Researcher: The target is an ImmA/IrrE family metallo-endopeptidase from Bacillus, possibly one domain of it: MYTDKRIKHIAQHVINHHQSNDPQVLSQQLDIIILPSNLGSKINGFLQYHEGANKYLIHLNNNLEFHDQQATIAHELGHYFLHKEFNTFKIKKTSIVLESKLESQANTFAAELLLPDSLLKGTDLCMRNTLSAETIAARYNVPIALAEIKYKQNKTLSIYNRRENFLKNHVVII

The starting nanobody, numbered sequentially along its chain, is: QVQLQESGGGLVQAGGSLRLSCAASGNTYAYGQIGWYRQAPGKEREFVAAISLLGTTFYADSVKGRFTISRDNAKNTVYLQMNSLKPEDTAVYYCASNILPYWGQGTQVTVSS

Predicted structure:
């Protein structure tokens, strides 16, 4: 299992290596086939290894709006980068708890891909004053669940930085 | 503006062949992966074949071994060579990119028995 810090570093490496964080550009560069189809109302997409073609496919629900399609591709790229070798050994016997952890990691990867730290630093006012998940989602056109990951991550850092600055100024509030 | 144009459809007898063309104009990077889809009367549109920018191909099981997708990057054109045609291949055929789908008018393929 990957830590959040490790997942962030993997996503940063992917962006730097491919010179893009666009999920469709990344899929093209990795030679991953995207197959839009009607997957019903409950499934956004899934990653498949096709043994006959020796290639990865991303199945993408064609009833999704664009930003949900982008987020879905980013999520499936998370499985491609983080869980490819795990799938080889354990996919057939995945428990509900293990499956939930794998999905959480794929969402963390998608959040780091679509909302890299360099992008968020450019909004100093929002990050230093009060940053909400809704503001992140609206400004960058990403699903709220991914914005929440980055909001919680940045809220923790903001609280820590305020506490350090406060202590350096010799004023402590208990 | 949409810049994919299908052509090459027609009437053909069972066992015959047709080649469909999907011509792209403008920036080819915007068209990356190109796929062929078909819709028979009263049925949902279904996937037929796809080709990536790097030339990787993938086929629906119903056409594998009979259809070949290829691309000519110098002409910005993707082809679907359809051999051993069957009456059940009768449909309107569409090409589309993996960027938000545009569905044009398509090209009619009719296979008579």
């Amino acid at each position: 299992m990957y830590t959040d810090k490790r997942i962030k570093h993997i996503a940063q490496h992917v962006i730097n290596h491919h010179q893009s964080n666009d999920p469709q550009v990344l899929s093209q560069q990795l030679d991953i086939i995207i197959l839009p189809s009607n997957l019903g109302s409950k499934i956004n997409g899934f990653l498949q290894y096709h043994e006959g073609a020796n290639k990865y496919l991303i199945h993408l629900n064609n009833n999704l709006e664009f930003h949900d399609q982008q987020a879905t591709i980013a999520h499936e790229l998370g499985h491609y980068f983080l869980h490819k070798e795990f799938n080889t050994f354990k996919i057939k016997k995945t428990s509900i708890v293990l499956e939930s952890k794998l999905e959480s990691q794929a969402n963390t990867f998608a959040a780091e891909l679509l909302l890299p730290d360099s992008l968020l630093k450019g909004t100093d006012l929002c990050m230093r004053n009060t940053l909400s998940a809704e503001t992140i989602a609206a400004r960058y056109n990403v699903p709220i669940a991914l914005a929440e990951i980055k909001y919680k991550q940045n809220k923790t850092l903001s609280i820590y930085n305020r506490r350090e600055n406060f202590l350096k100024n010799h004023v402590v509030i208990i | 503006q949409v810049q994919l144009q299908e052509s090459g459809g027609g009437l053909v007898q069972a066992g015959g062949s047709l080649r469909l063309s999907c011509a792209a104009s403008g920036n080819t990077y915007a068209y990356g992966q190109i796929g062929w889809y078909r819709q028979a009367p009263g049925k949902e549109r279904e996937f037929v074949a796809a080709i990536s920018l790097l030339g990787t191909t993938f086929y629906a099981d119903s056409v594998k071994g009979r259809f070949t997708i290829s691309r000519d990057n110098a002409k910005n054109t993707v082809y679907l060579q359809m051999n051993s045609l069957k009456p059940e291949d009768t449909a309107v055929y569409y090409c589309a990119s993996n960027i938000l789908p545009y569905w044009g008018q398509g090209t009619q393929v009719t296979v008579s028995s």

Modeller: All structures and binding outcomes here are computed rather than measured.

Researcher: What does G to R at position 32, in the binder's CDR1, do?

Modeller: It ranks worse than the start. The glycine only grazes target Q28, and the arginine variant has no reliable pose to explain the loss.

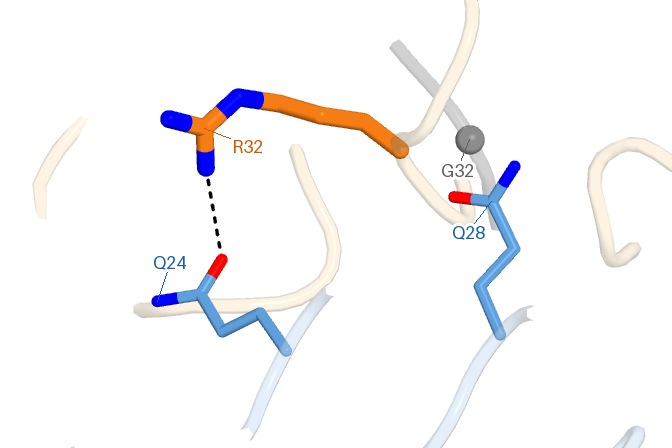
G to R at position 32 near target Q24 and Q28, with the old side chain gray, the new one orange and target residues blue. These views use one predicted model apiece and draw its polar contacts as dashes; the text follows the consensus of the predictions, so the two can differ.

Researcher: And S to L at position 52, in CDR2?

Modeller: Predicted affinity decreases sharply. Serine hydrogen-bonds to target D31, which leucine's side chain cannot do, but the variant's placement is too uncertain to confirm that as the cause.

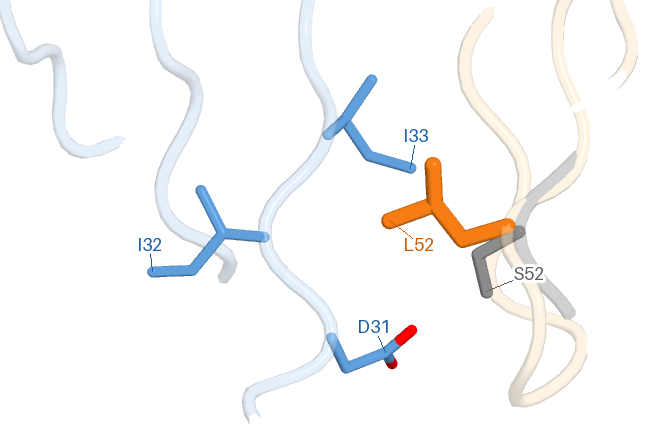
S to L at position 52, overlaid on the earlier pose, with target D31, I32 and I33.

Researcher: Suppose that swap comes with A to F at position 50, also in CDR2?

Modeller: The pair scores far below the start. A50 just brushes target I33, and both replacements add bulk, but without a dependable pose their effects can't be separated.

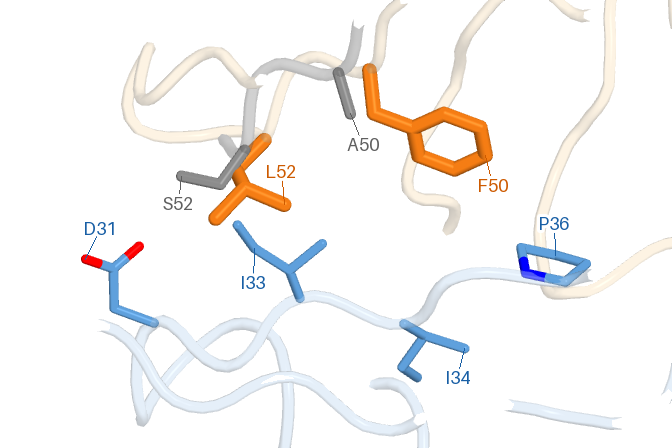
The swaps at positions 50 and 52, with target D31, I33, I34 and P36.

Researcher: What about P to R at position 101, in CDR3?

Modeller: That is a large predicted gain, making this the best design so far. Proline had no lasting contact, whereas arginine lies against target F66, and its long, charged side chain suits an aromatic ring. Binder T56 also gains target I33, and binder L100 gains target P36, so replacing the rigid proline may help the nanobody settle.

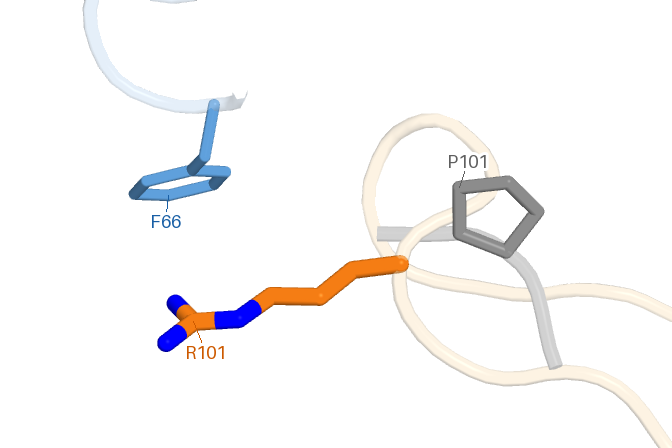
P to R at position 101, with target F66.

Researcher: With R101 kept, how does S to L at position 52 fare?

Modeller: It ranks far worse than the best design so far. Serine's bond to target D31 is again given up, and no trustworthy pose emerges.

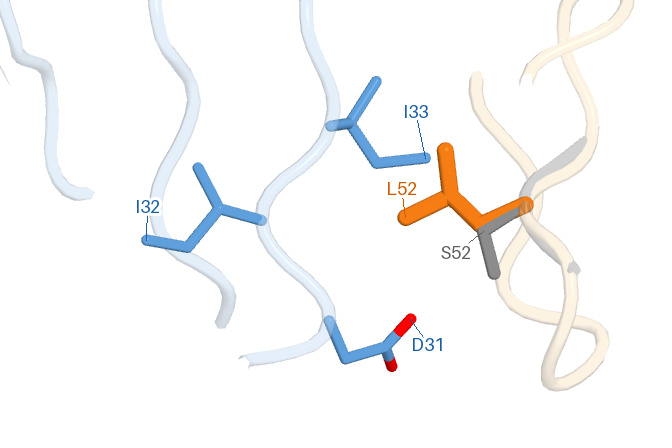
S to L at position 52, superimposed on the earlier pose, with target D31, I32 and I33.

Researcher: And Q to W at position 33, in CDR1?

Modeller: This is predicted to diminish binding greatly. Glutamine rests on target I33 and hydrogen-bonds to the backbone of target I34. A bulky indole probably can't reproduce that fit, though the variant's pose is unresolved.

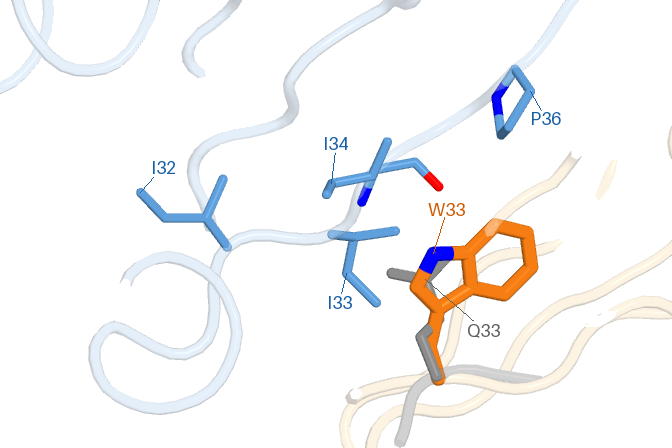
Q to W at position 33, overlaid on the earlier pose, with target I32, I33, I34 and P36.

Researcher: What happens with L to W at position 54, in CDR2?

Modeller: Predicted affinity decreases. Tryptophan keeps leucine's contact with target D31 and adds a hydrogen bond to the backbone of target Q28, so the contacts don't explain the loss.

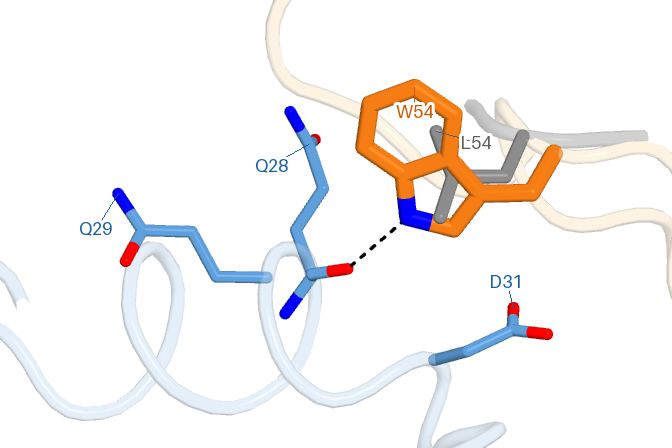
L to W at position 54, with target Q28, Q29 and D31.

Researcher: How about L to V at position 100, in CDR3?

Modeller: It scores below the best design so far. Leucine reaches target P36, while the shorter valine holds no stable contact. Binder N98 picks up target P36 and the I34 backbone, apparently without compensating, and binder T56 leaves target I33.

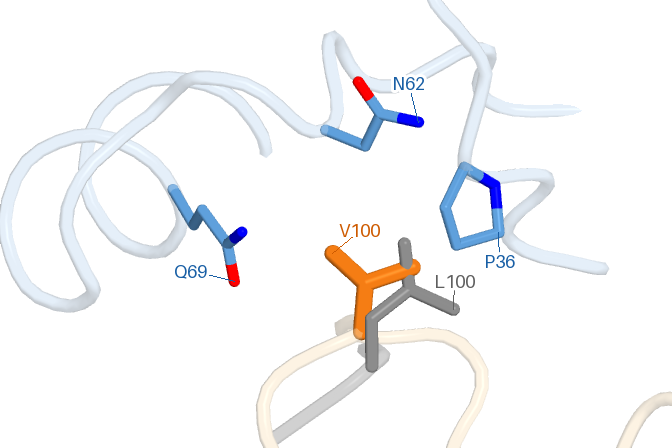
L to V at position 100, with target P36, N62 and Q69.

Researcher: Take G to R at position 32 together with I to V at position 99, in CDR3.

Modeller: That is a large predicted loss. Arginine presses against target Q28 and binder F58 gains target A53, but valine keeps only target Q24 and I34, losing isoleucine's reach to L60. Arginine already ranked worse alone, so valine's share is unclear.

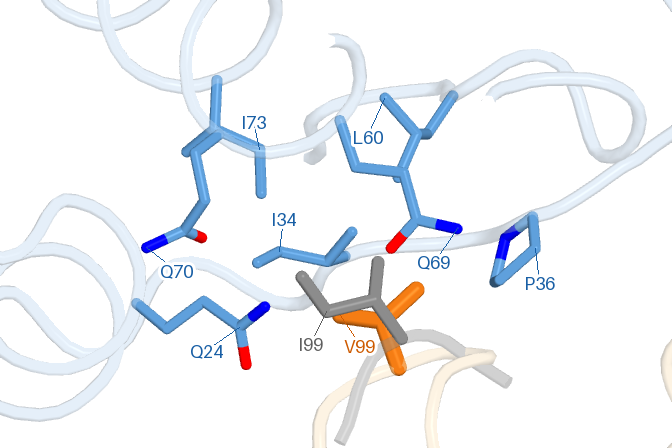
I to V at position 99, with target Q24, I34, P36, L60, Q69, Q70 and I73.

Researcher: And T to S at position 56, in CDR2?

Modeller: This is predicted to boost binding, and it is carried forward. Serine gives up threonine's contact with target I33, keeps the hydrogen bond to target D31 and adds one to target K55. Shedding the methyl may let the hydroxyl serve both charged neighbours.

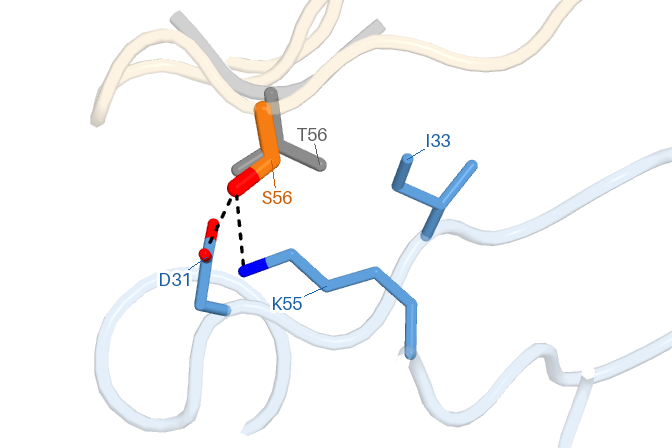
T to S at position 56, with target D31, I33 and K55.

Researcher: What if this step combines S to L at position 52 with L to N at position 100?

Modeller: The pair ranks better, and both are kept. L52 trades a hydrogen bond for packing against target Q28, D31 and I33, while N100 stays on target P36. Binder L53 gains a backbone hydrogen bond to target Q28, and binder F58 meets target I33. Binder L54 and S56 stop packing against target D31 and K55, respectively. Given its earlier losses, L52 may depend on S56 or N100, but neither new swap can be credited alone.

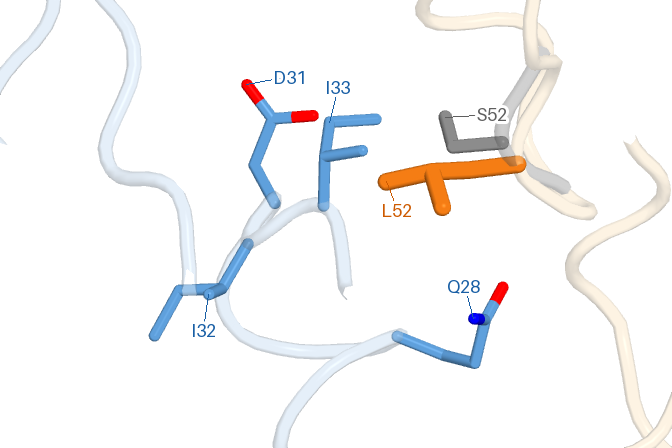
S to L at position 52, with target Q28, D31, I32 and I33.

Researcher: Then L to S at position 54?

Modeller: Predicted affinity increases, giving a new best design so far. Leucine had no persistent contact left, and serine only skims target D31. A small polar group plausibly suits this acidic edge better than leucine or tryptophan.

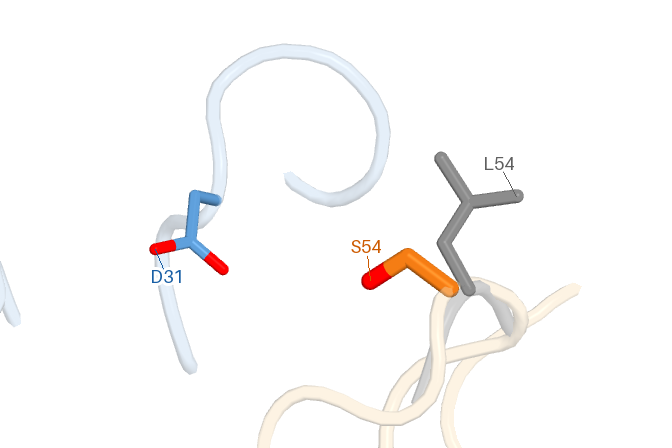
L to S at position 54, with target D31.

Researcher: How do G to Q at position 32 and S to H at position 54 do together?

Modeller: They score far below the best design so far. Both enlarge residues that only graze the target, at Q28 and D31 respectively. With no reliable pose, neither can be singled out.

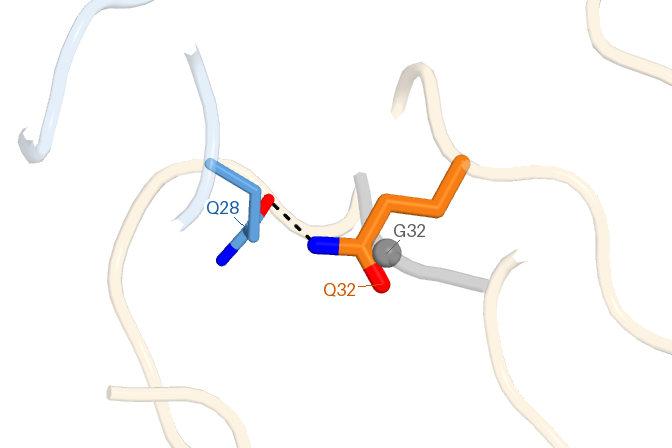
G to Q at position 32, with target Q28.

Researcher: And S to T at position 56, with N to Y at position 98, in CDR3?

Modeller: They rank worse. Tyrosine exchanges asparagine's hydrogen bond to target Q24 for bonds to D22 and Q70, and lies against D22, Q24 and F66. Threonine regains target I33 but loses the bond to target K55. Binder A30 and S54 add hydrogen bonds too. Reversing the earlier gain at 56 may explain the result, leaving tyrosine's own effect unknown.

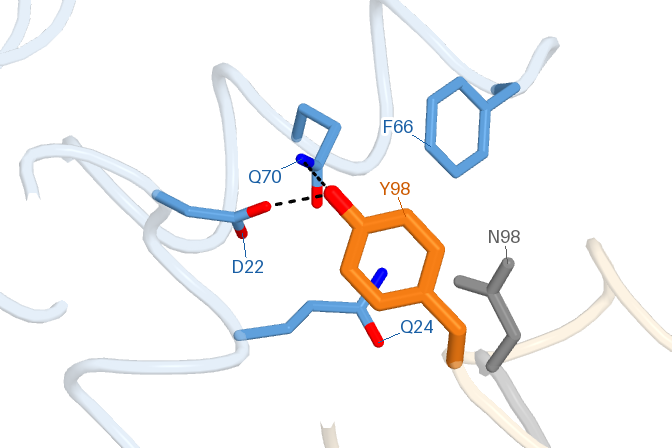
N to Y at position 98, with target D22, Q24, F66 and Q70.

Researcher: What about F to E at position 58, in CDR2?

Modeller: It is predicted to diminish binding. Phenylalanine covers target I33, L35, H50, A53 and L57. Glutamate forms a salt bridge with target K55 but loses H50 and A53. Despite some gains elsewhere, binder S56 loses its bond to K55, and binder I99 leaves target F66 and Q69. This largely nonpolar patch seems to prefer a ring to a charge.

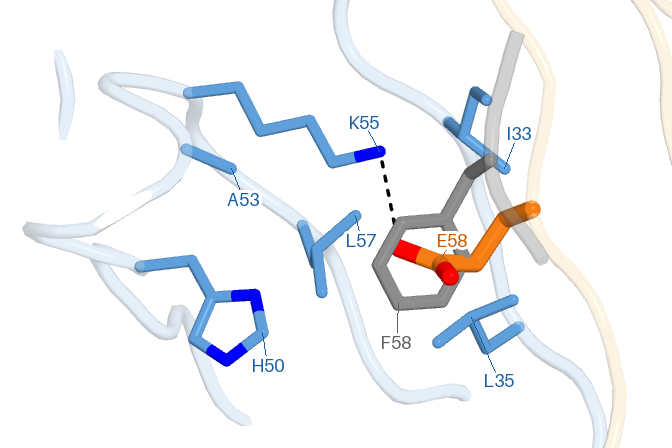
F to E at position 58, with target I33, L35, H50, A53, K55 and L57.

Researcher: And N to K at position 100?

Modeller: That is a predicted loss. Asparagine sits against target P36, whereas lysine only brushes target N62, N63 and Q69. Binder Y37 picks up P36, but binder I99 loses target I34, L60 and Q69, suggesting that lysine unsettles its neighbour.

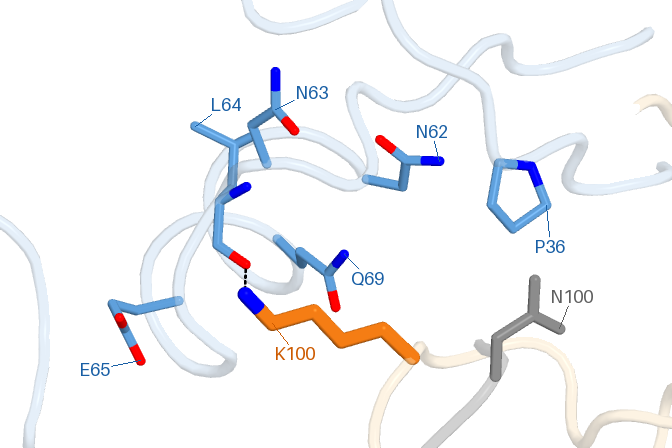
N to K at position 100, with target P36, N62, N63, L64, E65 and Q69.

Researcher: Which design is best overall?

Modeller: The one carrying L52, S54, S56, N100 and R101 ranks far better than the start, with a confidently predicted interface: QVQLQESGGGLVQAGGSLRLSCAASGNTYAYGQIGWYRQAPGKEREFVAAILLSGSTFYADSVKGRFTISRDNAKNTVYLQMNSLKPEDTAVYYCASNINRYWGQGTQVTVSS

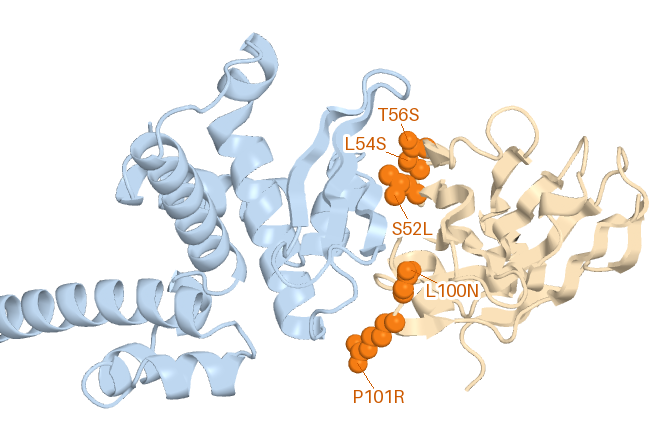
The final complex, with the target pale blue, the binder pale orange and side chains changed from the start as orange spheres.

Researcher: What does this target want from a binder?

Modeller: The predictions favor nonpolar cover for its strands, with binder F58 and framework F47 around target L35, and binder I99 spanning target I34, L60 and the helix bearing F66, Q69 and I73. They favor arginine at 101 against target F66, and a side chain at 100 that stays on target P36, as leucine and asparagine do.

Hydrogen bonds complete the modelled interface: binder Y31 to target D22 and Q24, binder N98 to target Q24, binder Q33 to the target I34 backbone, and the backbones of binder Q33 and L53 to target Q28. Around target D31 and K55, serines at 54 and 56 are preferred, and leucine at 52 is favored only alongside S56 and N100.

The predictions argue against enlarging G32, tryptophan at 33 or 54, glutamate at 58, and valine or lysine at 100.